Ranking antibody variants against antibiotic biosynthesis monooxygenase

An isoleucine at the end of a helix is the landmark of this site on the target, antibiotic biosynthesis monooxygenase. The binder is an antibody Fv whose heavy chain gathers its loops around that residue, while the light chain lies against neighbouring helical surface. Every structure and binding outcome here comes from prediction, and none has been measured.

Target sequence: MFAQTPQPPYTAVIFTSILSRDTEGYMEAAKEMEHLAKIQDGYLGIESARDDLGITVSYWRDEDCAQRWKHVMEHEAVQQIGRQRWYQAYKVRIATVNRAY

Starting design: VH: QVQLQQSGPRLVRPSQTLSLTCAISGDSITKSRTFWSWIRQSPSRGLEWLGRTFYAGTWINDYAVSVKSRITVNPDTSRNQFTLQLNSVTPEDTALYYCARSTYDVSKLYLLGFDYWGQGTLVTVSS VL: QSALTQPASVSGSPGQSITISCTGTSSDVAYYNRFNWYQQHPDKAPKVLLYETSKRPSGVSSRFSGSKSGNTASLTISGLQAEDQADYHCSSPAFFLRWVFGGGTKLTVL

Here is the predicted structure of the unmutated complex.
Amino acid sequence: MFAQTPQPPYTAVIFTSILSRDTEGYMEAAKEMEHLAKIQDGYLGIESARDDLGITVSYWRDEDCAQRWKHVMEHEAVQQIGRQRWYQAYKVRIATVNRAY
Amino acid sequence: QVQLQQSGPRLVRPSQTLSLTCAISGDSITKSRTFWSWIRQSPSRGLEWLGRTFYAGTWINDYAVSVKSRITVNPDTSRNQFTLQLNSVTPEDTALYYCARSTYDVSKLYLLGFDYWGQGTLVTVSS
Amino acid sequence: QSALTQPASVSGSPGQSITISCTGTSSDVAYYNRFNWYQQHPDKAPKVLLYETSKRPSGVSSRFSGSKSGNTASLTISGLQAEDQADYHCSSPAFFLRWVFGGGTKLTVL
Repeated sequence: MFAQTPQPPYTAVIFTSILSRDTEGYMEAAKEMEHLAKIQDGYLGIESARDDLGITVSYWRDEDCAQRWKHVMEHEAVQQIGRQRWYQAYKVRIATVNRAY
Repeated sequence: QVQLQQSGPRLVRPSQTLSLTCAISGDSITKSRTFWSWIRQSPSRGLEWLGRTFYAGTWINDYAVSVKSRITVNPDTSRNQFTLQLNSVTPEDTALYYCARSTYDVSKLYLLGFDYWGQGTLVTVSS
Repeated sequence: QSALTQPASVSGSPGQSITISCTGTSSDVAYYNRFNWYQQHPDKAPKVLLYETSKRPSGVSSRFSGSKSGNTASLTISGLQAEDQADYHCSSPAFFLRWVFGGGTKLTVL
């Protein structure tokens, strides 16, 4: 389902990952982090899809909002577990959305 | 002023469904960053958080691991209330049940505790 | 058994100070290291007494104070009064927006 974002500009956080073999608890944690993101200041939406490669894009009013989300204690705990267990590889890209149609 | 008023039956037979209602006044069930929880209390286990519902563009539920296979919390926006359903109850589910509100503080980036509680409903699970 | 350990009971005389401890044993409780306290009189719902370990809501007496050291939170009641006789519960966030509570402490004022 498409995120319903306002008129640009706004910030997109693009998280791309490849899962390891150790993914116990990943799906539930990812769902709960999506729930927590929706109540953060400046949250605009989220879109995700996964085949072999997973891509999650979250949308934020500005980069400050996205940076605060990164440091939410619950999100930091899940990021640590991901680095240690769930992700074989991952990359984060921060971008400004200038146009949407 | 926020008030939570509980209702529901006080006696439930084993294997049946426990069902309770919490009516909200002085606040809206769709209020941003506000969580509507069920908590129970028994002599052997003390206070136990069971789960919650909250609105963030859609309705979201989170449940304690110990009950997640049996619990449902349903919001009712038109009546400004939410319900607890706990399926397949046993005498171990005998407890004093509370609804409670908590909020998320965006400036501090974490959940605050339970600031408003219902009056409590003692539910006995017995034949 | 709860994830937070409290003594089952404490007692004191009017005018004394008493302290109730709450120790987190699980990794997620220790990670957050933040505690709430609730006071519960007989036949009444719990009422928030302290949040964020040491902060008092409006209307809570300054006789109630909170602190922590390591993984142990402490609720201190100074100038103990008969009306302080109640059950006291600590709570902490747990991973994934969950909550845990201590077993509760019964305070008797002699």

Residues are numbered sequentially along each chain, without an antibody numbering scheme. At the start, heavy R33, F35, F54 and Y104 surround target I39, and heavy I60 and D62 meet target H35. Light F96 and L97 rest against the helices, while heavy K68 and light R98 pair with target glutamates. Each design is compared with the template, meaning the best design so far.

What does light F96K do? The phenylalanine, in CDR-L3, lies against target A29, E32 and V78.

Result: The predicted effect is strongly negative, and no reliable pose emerges. Lysine could in principle pair with target E32, but that possibility apparently cannot make up for losing a broad ring against a partly nonpolar surface.

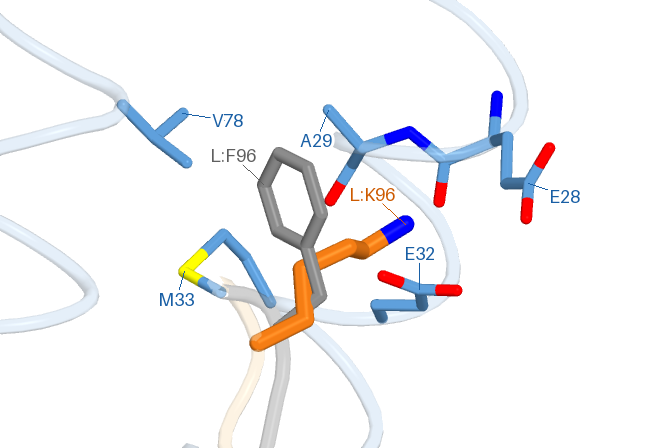
Light F96K laid onto the template's pose, with the old side chain gray, the new one orange, and target E28, A29, E32, M33 and V78 blue. In every panel, a dashed line is a polar contact in that particular model; some don't hold up in repeat predictions, and the text doesn't count them.

How does heavy Y104V fare? This CDR-H3 tyrosine contacts target L36, I39 and Q40, and hydrogen bonds to Q40.

Result: The substitution has a negative predicted effect. The binder adopts a different pose, in which valine retains only the contact with target I39. It is probably too short to span the patch, and its side chain cannot hydrogen bond.

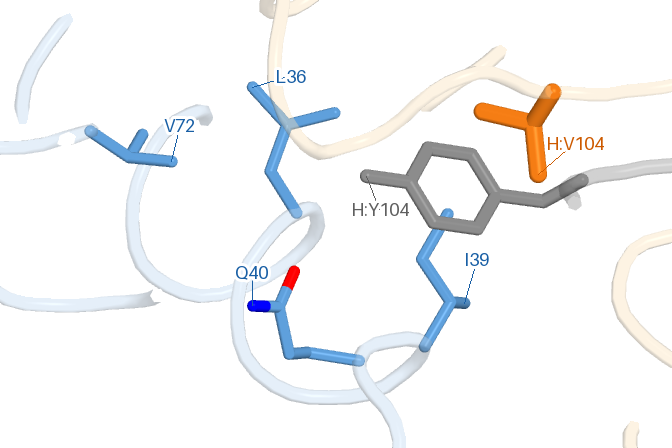
Heavy Y104V with target L36, I39, Q40 and V72.

What about heavy Y104F? It removes the hydroxyl from the same tyrosine, which covers target L36 and I39 and bonds to Q40.

Result: Here the predicted effect is strongly negative, with no dependable placement of the binder. An aromatic ring alone seems insufficient, which points to the hydroxyl and its bond to target Q40. The contacts do not explain why phenylalanine fares worse than valine.

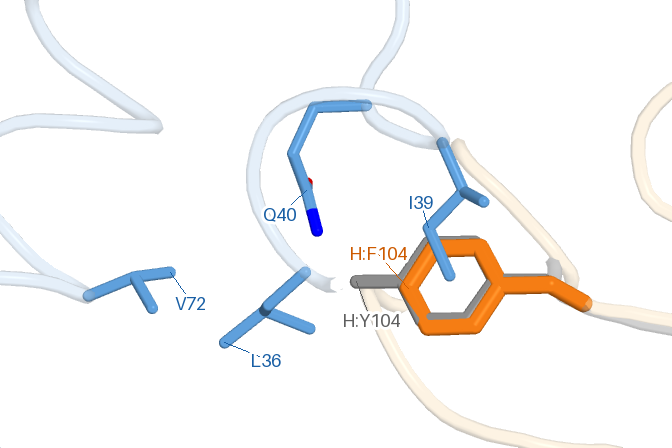
Heavy Y104F beside target L36, I39, Q40 and V72.

What follows from heavy R33M? The CDR-H1 arginine leans on target I39 and hydrogen bonds to its backbone.

Result: The complex cannot be modelled with confidence, and the predicted effect is strongly negative. Methionine is long and flexible but donates no side-chain hydrogen bond, so the link to the target backbone is the likely loss.

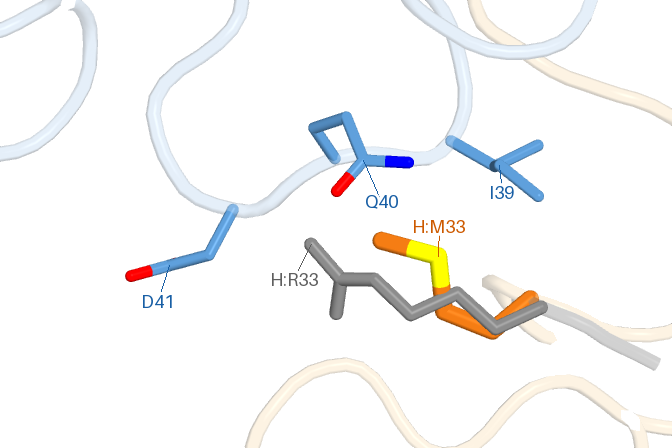
Heavy R33M with target I39, Q40 and D41.

How does heavy N61H compare? This CDR-H2 asparagine only grazes target H35.

Result: The predicted effect is neutral, and the template stays. Histidine is just as marginal a neighbour of target H35. Elsewhere, light R98 loses its salt bridge to target E28, suggesting that this pairing is dispensable.

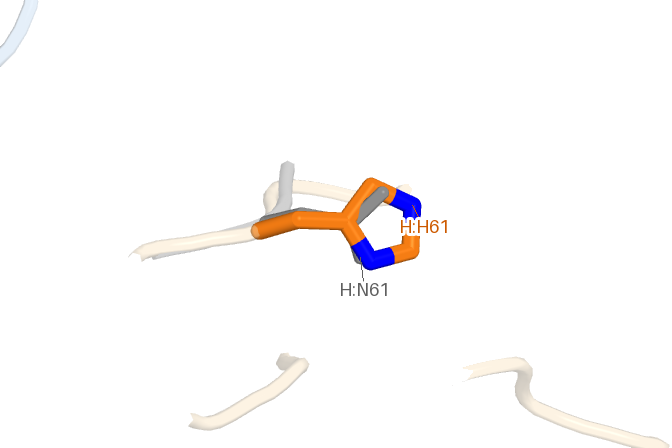
Heavy N61H, with no target residue close enough to be drawn.

What happens with heavy V106T? The valine sits in CDR-H3, just brushing target I39 and D41.

Result: Predicted binding is essentially unchanged, and the substitution is not kept. Threonine makes faint contact with target I39. Its shape resembles valine's, and so loose a contact probably tolerates the added polarity.

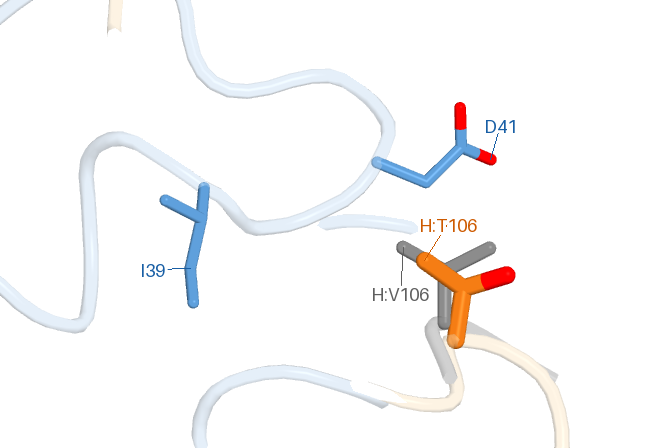
Heavy V106T near target I39 and D41.

What does heavy R33S do? A small polar residue replaces the arginine that touches target I39 and bonds to its backbone.

Result: The predicted effect is negative and large, leaving no trustworthy pose. Serine can donate a hydrogen bond but probably cannot reach. Taken with methionine, it suggests that this position needs both length and a donor.

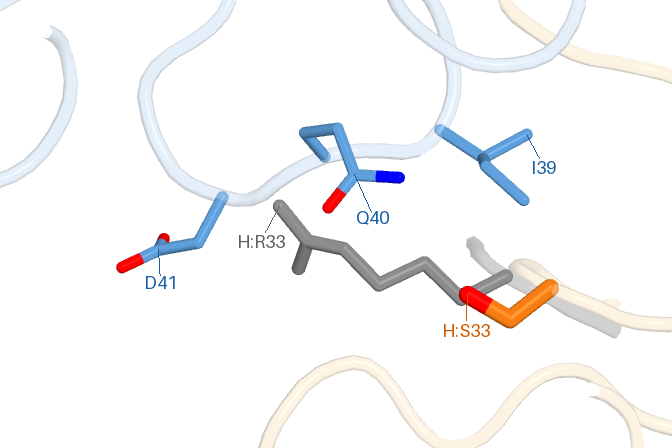
Heavy R33S beside target I39, Q40 and D41.

How does heavy V106Y fare? It puts a large aromatic residue where valine lightly touches target I39 and D41.

Result: The effect on predicted binding is negative. Tyrosine presses against target Q40 and D41 and hydrogen bonds to both the backbone and side chain of D41. Heavy I60 also gains contact with target K38, while light Y31 loses its packing against target M73. The bulk may disturb the wider fit, although the contacts give no clear explanation. Added local bonds do not guarantee a better design.

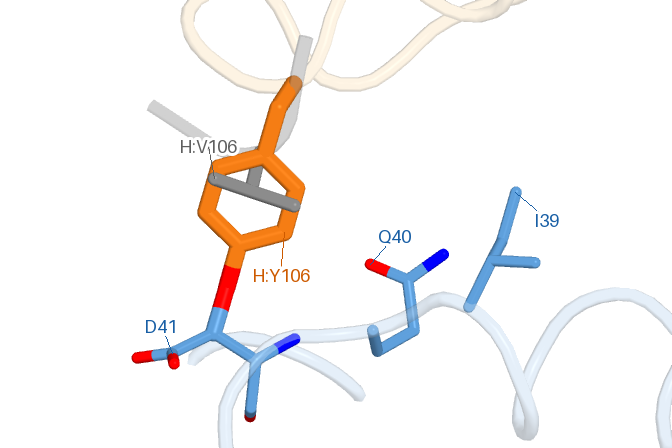
Heavy V106Y with target I39, Q40 and D41.

What about light F96R? Arginine replaces the ring that rests on target A29, E32 and V78.

Result: This design has a strongly negative predicted effect and no credible pose. As with lysine, a flexible cation seems a poor stand-in for the ring, despite the target glutamates nearby.

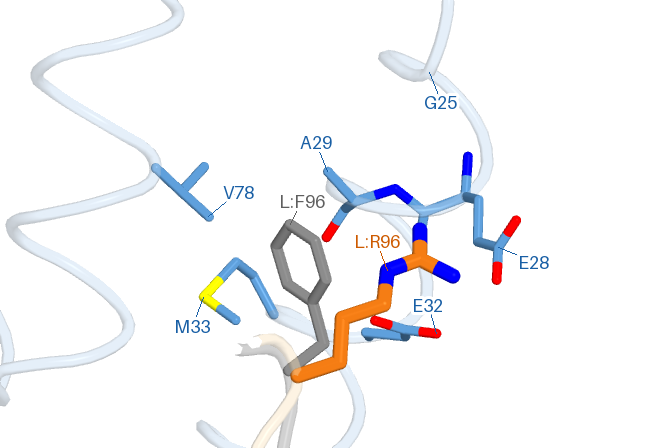
Light F96R laid onto the template's pose, with target G25, E28, A29, E32, M33 and V78.

What comes of heavy I60L? The CDR-H2 isoleucine sits against target H35.

Result: The predicted effect is positive, and this design becomes the template. Leucine still contacts target H35, and light R98 gives up its salt bridge to target E28. These contacts do not account for the gain, though moving the side-chain branch away from the backbone may ease the fit.

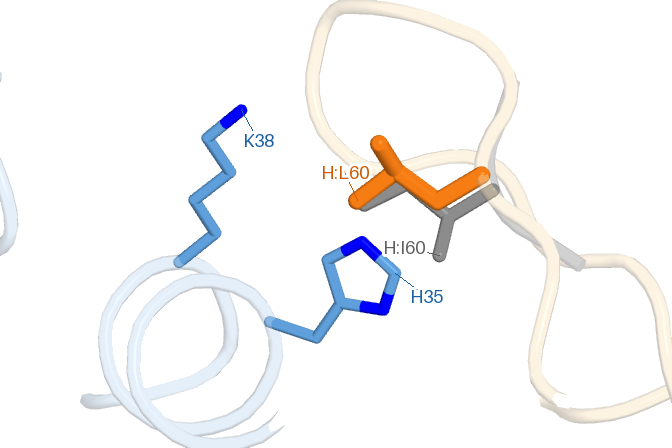
Heavy I60L with target H35 and K38.

How does light F95Q compare? This CDR-L3 phenylalanine contacts target A77 in the starting design, but in the current template it only skims target H75 and E76.

Result: A strongly negative effect is predicted, and the binder's position becomes uncertain. Such slight contacts do not explain it. The ring may help shape its loop or support neighbouring residues.

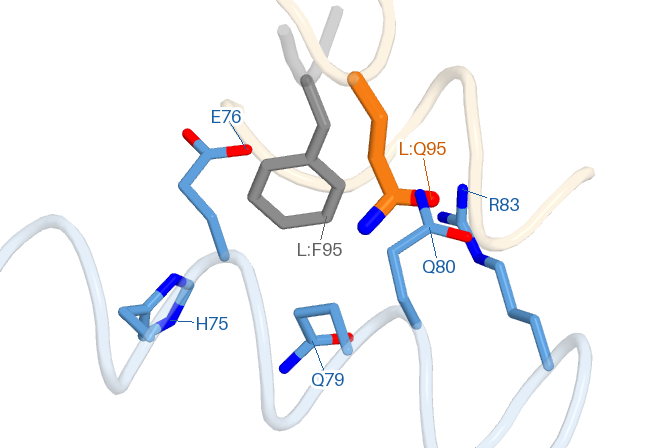
Light F95Q laid onto the template's pose, with target H75, E76, Q79, Q80 and R83.

What does light F96N do? The phenylalanine now lies against target E32 and M33, and its backbone hydrogen bonds to target E76.

Result: The predicted effect is strongly negative, with no reliable pose. A neutral polar residue thus fares as poorly as the charged ones, suggesting that the shared problem is the loss of the large nonpolar ring.

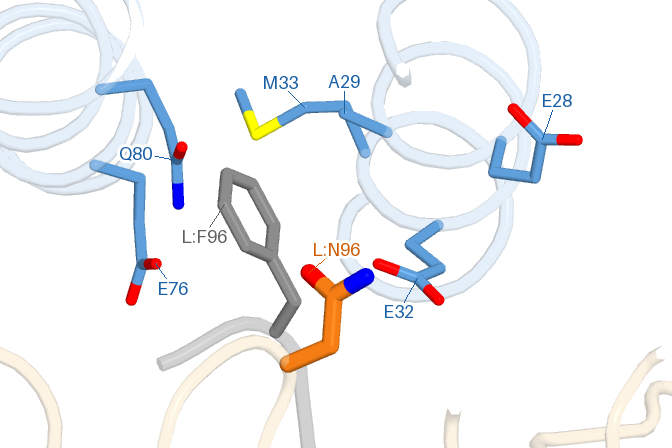
Light F96N laid onto the template's pose, with target E28, A29, E32, M33, E76 and Q80.

What happens with light V29L? This CDR-L1 valine has no consistent contact with the target.

Result: The substitution has a positive predicted effect and joins heavy I60L in the template. Leucine makes no lasting target contact either, so the benefit is presumably indirect. A slightly larger side chain could alter how the loop sits against the rest of the light chain.

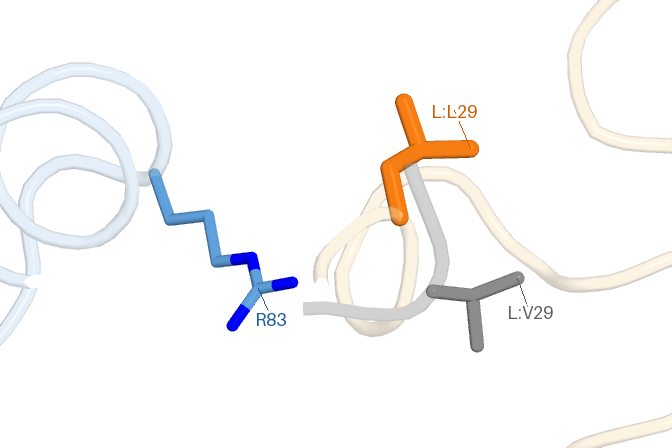
Light V29L, with the old binder laid onto the new pose and target R83 drawn.

How does heavy L60D fare? It places a negative charge where leucine rests on target H35.

Result: The predicted effect is neutral, so leucine stays. Aspartate keeps the contact with target H35 and adds a salt bridge to target K38, whose benefit may be offset by the cost of stripping water from the charges. Like leucine, it branches farther from the backbone than isoleucine, so shape may matter more here than hydrophobicity.

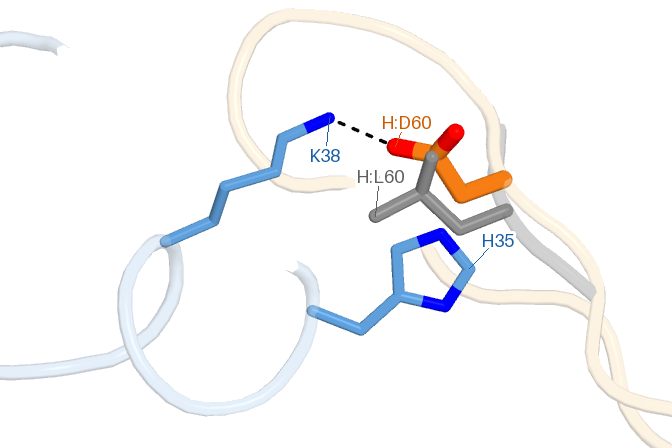
Heavy L60D beside target H35 and K38.

What follows from light S26G? The serine, in CDR-L1, makes no persistent contact with the target.

Result: Predicted binding is about the same, and the template is unchanged. Glycine also stays clear of the target, while the backbone of heavy N61 gains a hydrogen bond to target K31 without evident benefit. The serine side chain probably contributes little.

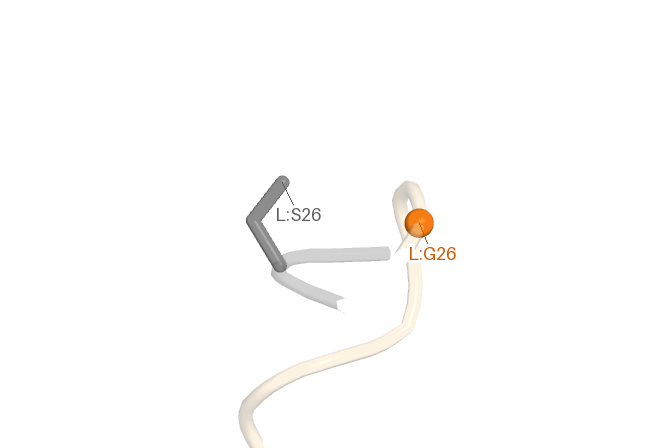
Light S26G, with the old binder laid onto the new pose and no target residue close enough to be drawn.

The best design overall is heavy I60L + light V29L. Its predicted binding ranks far above that of the start, and its interface is modelled with moderate confidence.

Final design: VH: QVQLQQSGPRLVRPSQTLSLTCAISGDSITKSRTFWSWIRQSPSRGLEWLGRTFYAGTWLNDYAVSVKSRITVNPDTSRNQFTLQLNSVTPEDTALYYCARSTYDVSKLYLLGFDYWGQGTLVTVSS VL: QSALTQPASVSGSPGQSITISCTGTSSDLAYYNRFNWYQQHPDKAPKVLLYETSKRPSGVSSRFSGSKSGNTASLTISGLQAEDQADYHCSSPAFFLRWVFGGGTKLTVL

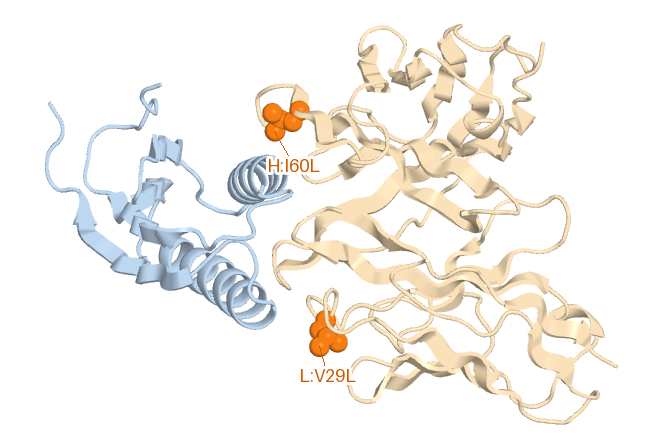
The whole final complex, with the target pale blue, the binder pale orange and the side chains that differ from the start as orange spheres.

Against this target, the predictions favor a binder that encloses target I39 and hydrogen bonds around it. Heavy R33 supplies a long donor to that residue's backbone, and heavy Y104 supplies a ring across target L36 and I39 with a hydrogen bond to Q40. Heavy F35 and F54 complete the enclosure, though neither is varied here. On the light chain, the predictions favor phenylalanine at both 95 and 96: in the final model, light F95 meets target A29 and W86, and light F96 meets target E32, M33, L36 and E76. Salt bridges from heavy K68 to target E28 and from light R98 to target E32 accompany this packing, also untested by substitution.

Leucine is favored over isoleucine at heavy 60, beside target H35, with aspartate about as good, and over valine at light 29, outside the direct contacts. Heavy 61 and light 26 tolerate the substitutions tried, and heavy 106 does best with a small residue such as valine or threonine. The predictions argue against polar or charged replacements for the CDR-L3 rings, against losing reach or hydrogen bonding at heavy 33 and 104, and against adding bulk at heavy 106 simply to gain contacts.